# Minibinder interactions with a PadR family transcriptional regulator

Target, a DNA-binding transcriptional regulator of the PadR family (possibly a single domain of it): MPQDADIFETLRQELRRGTLILAVLAQLKVERYGYGLRQALAEVGLEIDEGALYPMLRRLESQGLLTSEWREEDKRKKRFYRLSSEGEAVLARLAAEWRAMNDTLQNLIR

Starting design, a minibinder of 65 residues: SEEEVTKEFERTLEEMMFDIAGKALKIVRAEAAGKEASEEDEEALRTAMYAYQFYMLLYLLWKAR

Computed backbone of the complex, before any changes:
Amino acid sequence: MPQDADIFETLRQELRRGTLILAVLAQLKVERYGYGLRQALAEVGLEIDEGALYPMLRRLESQGLLTSEWREEDKRKKRFYRLSSEGEAVLARLAAEWRAMNDTLQNLIR
Amino acid sequence: SEEEVTKEFERTLEEMMFDIAGKALKIVRAEAAGKEASEEDEEALRTAMYAYQFYMLLYLLWKAR
Repeated sequence: MPQDADIFETLRQELRRGTLILAVLAQLKVERYGYGLRQALAEVGLEIDEGALYPMLRRLESQGLLTSEWREEDKRKKRFYRLSSEGEAVLARLAAEWRAMNDTLQNLIR
Repeated sequence: SEEEVTKEFERTLEEMMFDIAGKALKIVRAEAAGKEASEEDEEALRTAMYAYQFYMLLYLLWKAR
């Protein structure tokens, strides 16, 4: 039934959400604005609405992990985000810890 | 209700992710200042990340039921 296929895709997306902060930080290695970031996340299988994404971006910026600037593009002001230098270091640290944890889990469930 | 449980899981998982990011940032800032991160801060990060994975697994098991 179609409902079973939807359940498996929902579970797959929940697993990807376990790395959502990592995915957002990784996509912001280059400068992006909100729509472009949503598109980039969707391309790697992470769908997130604007109501959840923009508060996350502002919170990450207030923590010092992102920087942003307003820029005019196509006659519209857009707020572009990217990693701060501290954000780049945090991304690297979290990726390393995530890999180590994944290796540990594989050893436990083999 | 199922909706209330789902919202509680999602809210908790999101706050745990921000907590993890903050713990990593504390370590990064210590290292950028030429210091070594304390063993307590390193363990706090690892503990938070393990707790997150465990809680996510519980959530996924609940959703699969």

The site was a largely helical surface of the target. Its nonpolar residues included Leu11, Leu15, Ile21, Leu60, Val90, Leu94, Trp98 and Met101, together with Leu65 in a loop. Charged target residues, among them Glu14, Arg59, Glu86 and Arg93, lay alongside them.

The starting design met this surface with two helices. Helix 1 placed Met17, Phe18, Ala24, Leu25 and Val28 against the target and formed salt bridges through Glu15, Arg29 and Glu31. Helix 2 contributed a salt bridge from Glu42 and packing from Met49, Tyr50, Tyr52, Gln53 and Leu60. All structures and outcomes described here came from computational prediction, not measurement, and real binding may differ.

## Contacts around target Glu14, Val90 and Met101

The Lys63→Arg variant was predicted to bind on par with the starting design. Binder Lys63, near the end of helix 2, had no stable contact with the target. Arginine packed against target Leu11 and Glu14 and formed a salt bridge with the latter. Elsewhere, binder Ile20 reached target Leu94, Tyr52 shifted from target Gly18 to Thr19, and binder Leu60 lost touch with target Glu14. The new charge pair brought no net benefit, perhaps because water competes well for salt bridges at the edge of an interface. Lysine was kept.

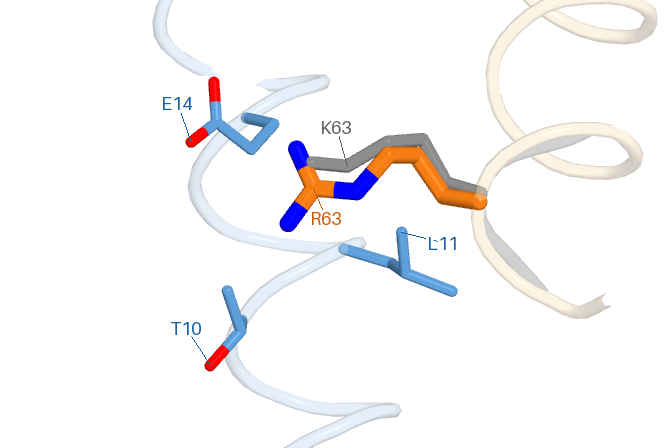
Lys63→Arg beside target Thr10, Leu11 and Glu14, with the old side chain in gray, the new one in orange and target residues in blue. In every panel, a dashed line is a polar contact in that particular model; the description keeps to bonds found in a majority of the models.

The predicted effect of Leu25→Tyr/Glu31→Tyr on binding, judged against the starting design, was a large reduction. In helix 1, binder Leu25 had rested on target Leu65, Glu86 and Val90, while Glu31 had paired with target Arg93. The variant could not be placed on the target with confidence, so its contacts were unknown. A rigid ring may have been too bulky for the leucine's space, and tyrosine could not supply the charge of the glutamate. Either might have been responsible, and neither replacement was retained.

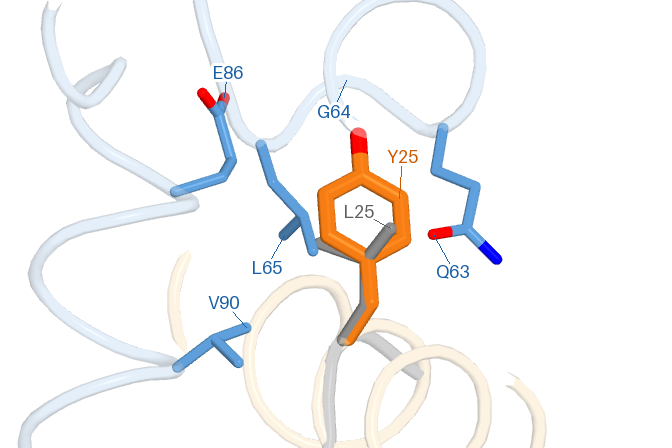
Leu25→Tyr with target Gln63, Gly64, Leu65, Glu86 and Val90.

Applied to the starting design, Leu25→Phe/Gln53→Lys strongly disfavored binding in the prediction. Again, no reliable bound arrangement emerged. Binder Gln53 in helix 2 had packed against target Trp98 and Met101, where a charged lysine might be poorly accommodated. This variant and the previous one both put an aromatic ring at binder position 25, which suggested that the space by target Leu65 and Val90 suited leucine better. Neither variant tested that position alone, however. This pair was also dropped.

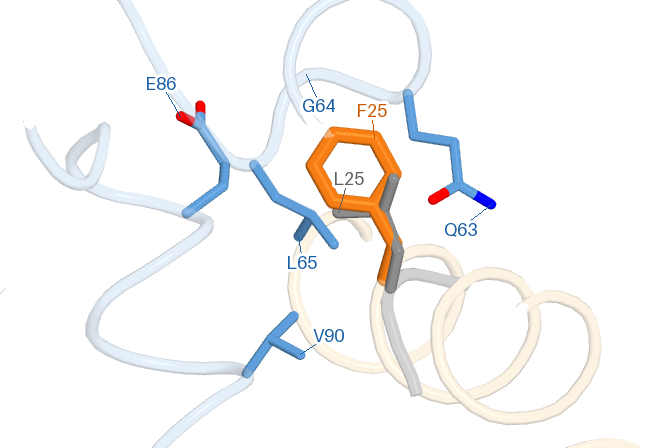
Leu25→Phe with target Gln63, Gly64, Leu65, Glu86 and Val90.

For Tyr50→Phe, the model indicated essentially unaltered binding relative to the starting design. Both side chains packed from helix 2 against target Met101. Methionine sits comfortably against an aromatic ring, and the tyrosine hydroxyl apparently added little to that contact. Tyr50 stayed in place.

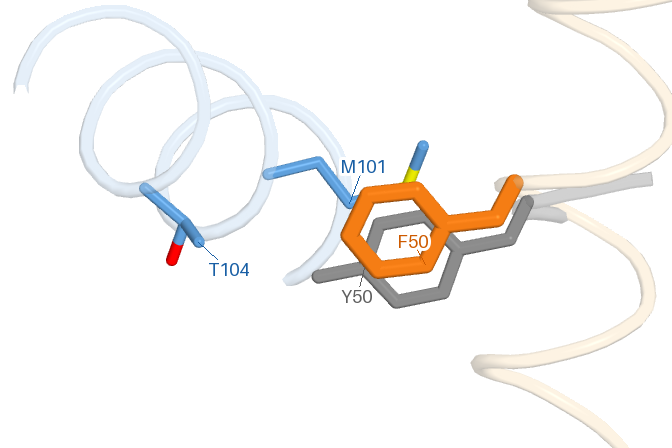
Tyr50→Phe near target Met101 and Thr104.

Judged against the starting design, Glu10→Gln conferred improved predicted binding. Binder Glu10 in helix 1 had only grazed target Arg17, and glutamine made similarly light contact with both Arg17 and Glu14. Binder Tyr59 gained a hydrogen bond to target Glu14, while binder Leu60 stopped packing on that residue. Removing a negative charge near the target glutamate may have eased repulsion and helped it accept the hydrogen bond. This variant became the best design so far.

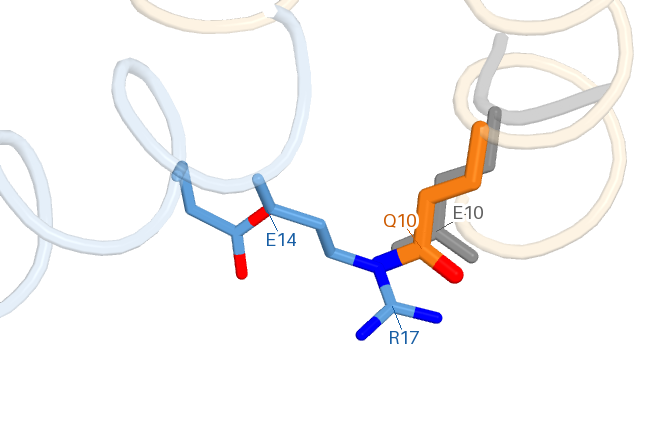
Glu10→Gln beside target Glu14 and Arg17.

## The nonpolar middle of the interface

The Leu45→Asn variant was expected to bind more weakly than the best design so far. Binder Leu45 in helix 2 had lightly touched target Arg93, Leu94 and Glu97, whereas asparagine brushed only Arg93. Packing was also lost between binder Met49 and target Trp98, and between binder Leu60 and target Leu11. The leucine may have supported the surrounding structure more than its light contacts implied, a role less suited to a short polar residue with a low preference for helices. Leucine was retained.

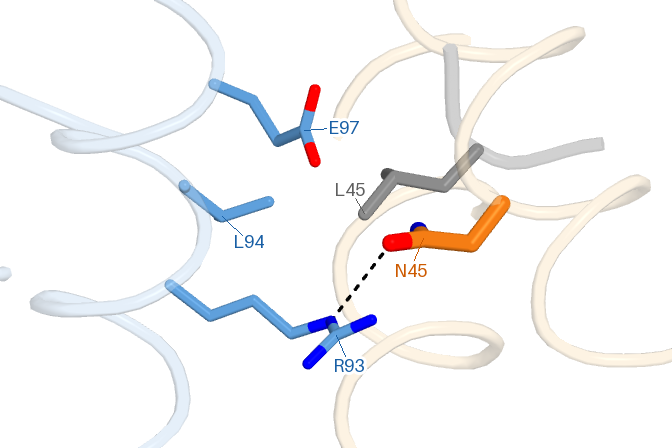
Leu45→Asn with target Arg93, Leu94 and Glu97.

The computed effect of Phe18→Leu, relative to the best design so far, was a reduction in binding. Binder Phe18 in helix 1 had spanned target Ile21, Arg59 and Leu60. Leucine kept the Ile21 and Arg59 contacts, and its backbone formed a hydrogen bond to target Gln63, but it no longer reached target Leu60. Binder Tyr52 also lost its packing on target Gly18. The smaller side chain probably covered this nonpolar patch less completely, and the replacement was discarded.

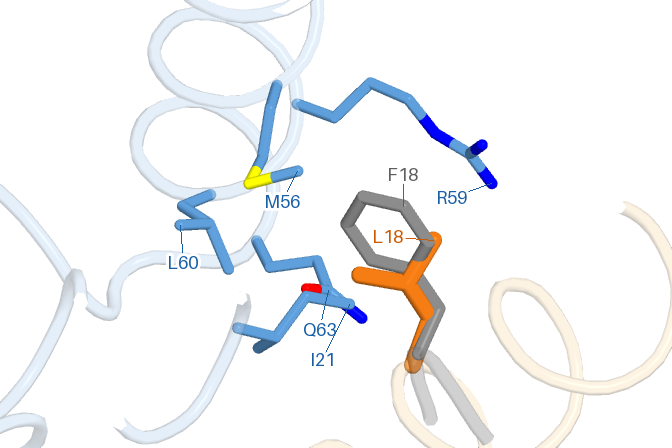
Phe18→Leu among target Ile21, Met56, Arg59, Leu60 and Gln63.

Applied to the best design so far, Met17→Trp/Phe18→Trp was predicted to disfavor binding. Binder Met17 had packed on target Ile21 and Leu22. Tryptophan at that position lay instead against target Gly18 and Thr19, with a hydrogen bond to the Gly18 backbone. Binder Trp18 kept the phenylalanine's partners and added target Met56 and Gln63.

Binder Arg29 gained a hydrogen bond to the backbone of target Gln63, but the salt bridge from binder Glu15 to target Arg59 disappeared. The added contacts apparently did not make up for those displaced, although the cost could not be assigned to either tryptophan. Met17 and Phe18 were kept.

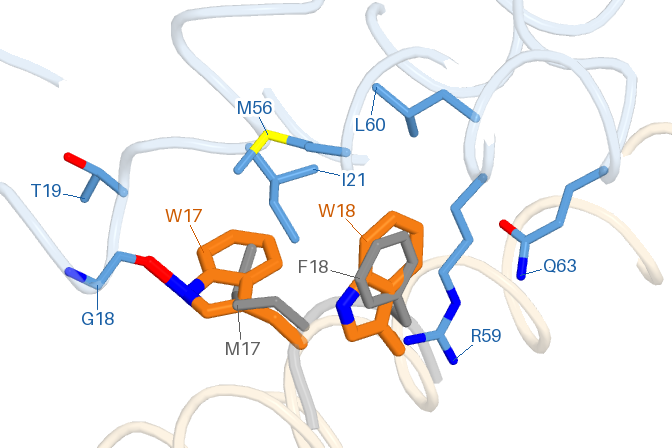
Met17→Trp/Phe18→Trp with target Gly18, Thr19, Ile21, Met56, Arg59, Leu60 and Gln63.

For Met49→Leu, modelled binding was about the same as that of the best design so far. Binder Met49 in helix 2 had packed against target Glu97, Trp98 and Met101. The shorter, branched leucine lost Trp98 but kept the others, suggesting that this position had some latitude in the shape of its nonpolar side chain. Methionine remained.

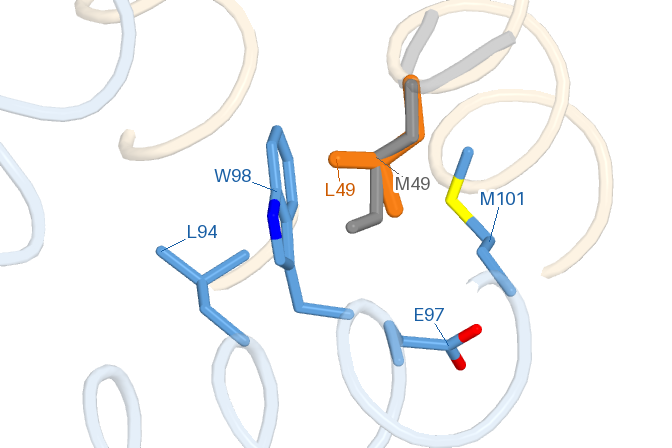
Met49→Leu with target Leu94, Glu97, Trp98 and Met101.

## Around target Gly18 and Leu65

Compared with the best design so far, Tyr52→His conferred stronger predicted binding. Binder Tyr52 in helix 2 had both packed on target Gly18 and hydrogen-bonded to its backbone. Histidine preserved the hydrogen bond without the packing. Binder Gln10 gained a hydrogen bond to target Glu14 and binder Ala64 met target Leu11, while binder Leu60 lost target Leu15. Glycine leaves a helix backbone accessible, and the smaller ring may have reached it with less crowding. His52 was carried forward.

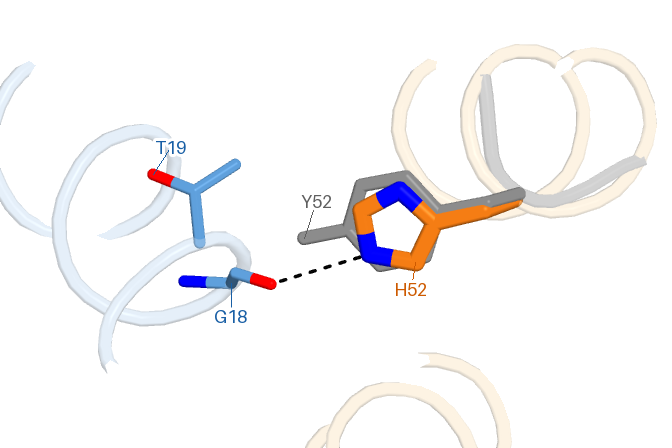
Tyr52→His beside target Gly18 and Thr19.

The Ala21→Leu/Met56→Gln variant was expected to bind more strongly than the best design so far. Binder Ala21 in helix 1 had scarcely reached target Leu65 and Val90, whereas leucine packed against Leu65. In helix 2, binder Met56 had rested on target Leu15 and Gly18. Glutamine kept the Leu15 contact and added a hydrogen bond to the backbone of target Glu14.

Binder Phe18 exchanged target Met56 for Gln63, and packing was lost from binder Leu45 to target Arg93 and from binder Ala64 to target Leu11. Filling a nonpolar gap and bonding to the backbone were both plausible sources of the gain, but their contributions were not separated. Both replacements were adopted.

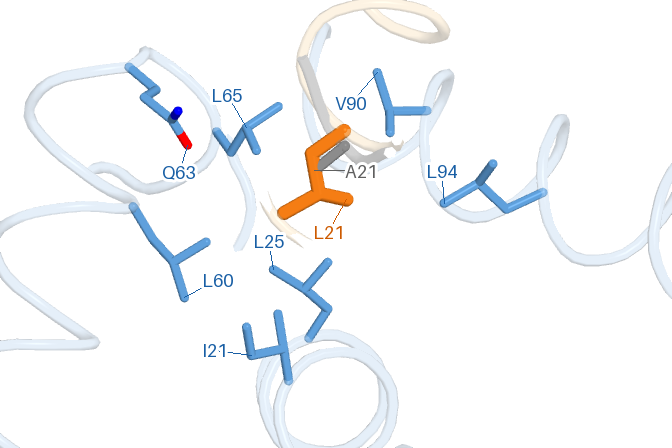
Ala21→Leu with target Ile21, Leu25, Leu60, Gln63, Leu65, Val90 and Leu94.

## Outer positions and the surface near target Arg93

The predicted effect of Lys7→Ala, judged against the best design so far, was neutral. Neither side chain at this position, early in helix 1, made a persistent contact with the target, which was consistent with the lack of change. Lys7 was kept.

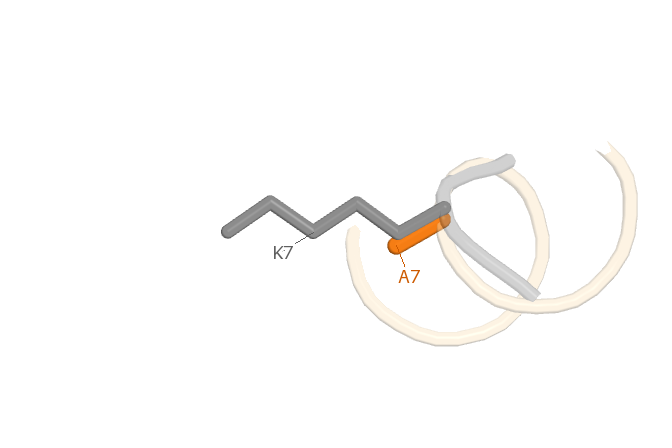
Lys7→Ala, with no target residue close enough to be drawn.

Applied to the best design so far, Glu42→Gln left computed binding essentially unchanged. Binder Glu42 in helix 2 had formed a salt bridge with target Arg93, which the neutral glutamine only brushed. That bridge seemed dispensable, possibly because binder Glu31 also offered the arginine a negative partner. The replacement was not carried forward.

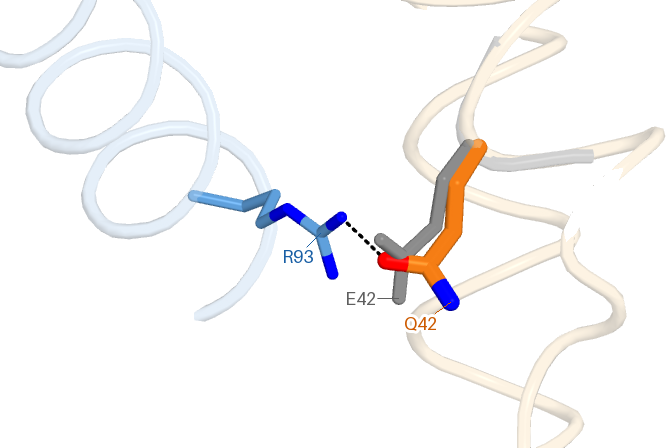
Glu42→Gln beside target Arg93.

For Leu21→Tyr/Ala24→Ile, the model indicated severely impaired binding relative to the best design so far. Binder Leu21 had packed on target Leu65, and tyrosine extended this to target Ile21, Leu25, Leu60 and Leu94. One turn along helix 1, isoleucine kept the alanine's contacts with target Val90 and Leu94 and added Arg93.

Binder Leu45 gained target Glu97, but binder Met17 lost target Leu22, and binder Ile20 and Met49 both lost target Leu94. The enlarged pair may have overfilled the space and pushed neighboring side chains off the target. Burial of the tyrosine hydroxyl among nonpolar residues could also have been costly. Neither replacement was tested alone, and both were dropped.

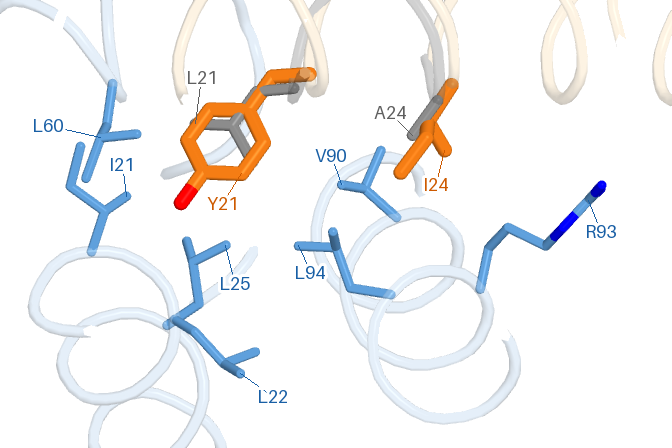
Leu21→Tyr/Ala24→Ile with target Ile21, Leu22, Leu25, Leu60, Val90, Arg93 and Leu94.

Judged against the best design so far, Phe54→Arg conferred improved predicted binding. Neither residue at this helix 2 position made lasting contact with the target, so the contacts did not explain the gain. An indirect effect on the binder's own structure or charge was possible. Arg54 was carried forward.

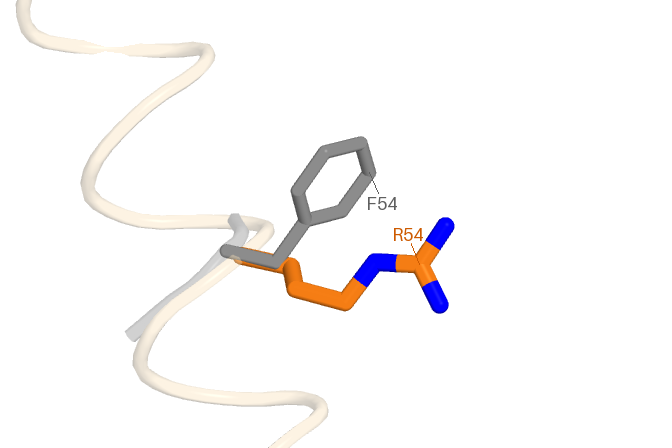
Phe54→Arg, with no target residue near enough to be shown.

The Val5→Thr/Thr47→Ser variant was expected to bind about as well as the best design so far. Binder positions 5 and 47, in helices 1 and 2 respectively, had no consistent target contact before or after these modest changes. The original residues were retained.

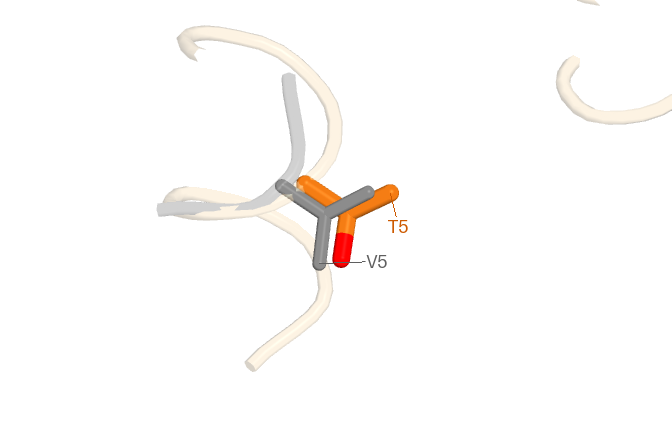
Val5→Thr, with no target residue close enough to appear.

## The complete interface

The best design overall carried Glu10→Gln/Ala21→Leu/Tyr52→His/Phe54→Arg/Met56→Gln. It was predicted to bind far better than the starting design, and its interface was modelled with confidence.

Final sequence: SEEEVTKEFQRTLEEMMFDILGKALKIVRAEAAGKEASEEDEEALRTAMYAHQRYQLLYLLWKAR

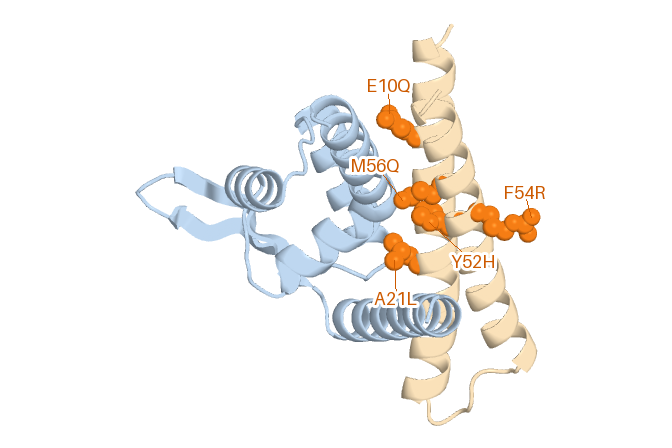
The final complex, with the target in pale blue, the binder in pale orange and the side chains that differ from the start as orange spheres.

The predictions favored nonpolar side chains of well-matched size along helix 1. Binder Met17 and Phe18 covered the region around target Ile21 and Leu60, with phenylalanine preferred to leucine. Binder Ile20, Leu21, Ala24, Leu25 and Val28 lined the surface formed by target Leu65, Val90 and Leu94. In helix 2, leucine was preferred to asparagine at position 45. Near target Met101, binder position 49 accepted methionine or leucine, and position 50 tyrosine or phenylalanine.

Around target Glu14 to Gly18, the predictions favored polar side chains capable of hydrogen bonding. These included a neutral Gln10, His52 at the Gly18 backbone and Tyr59 at Glu14. Binder Gln56, introduced together with Leu21, bonded to the backbone of target Leu15 in the final model. Binder Glu15, Arg29 and Glu31 paired with target Arg59, Glu86 and Arg93, respectively, whereas the salt bridges from Glu42 and Arg63 made little predicted difference. Away from the target, arginine was preferred to phenylalanine at position 54.

The main thing to avoid was further bulk in the middle of helix 1. Paired replacements that included tryptophans at positions 17 and 18, tyrosine at 21 with isoleucine at 24, or an aromatic ring at 25 all weakened predicted binding, even where the new side chains touched more of the target.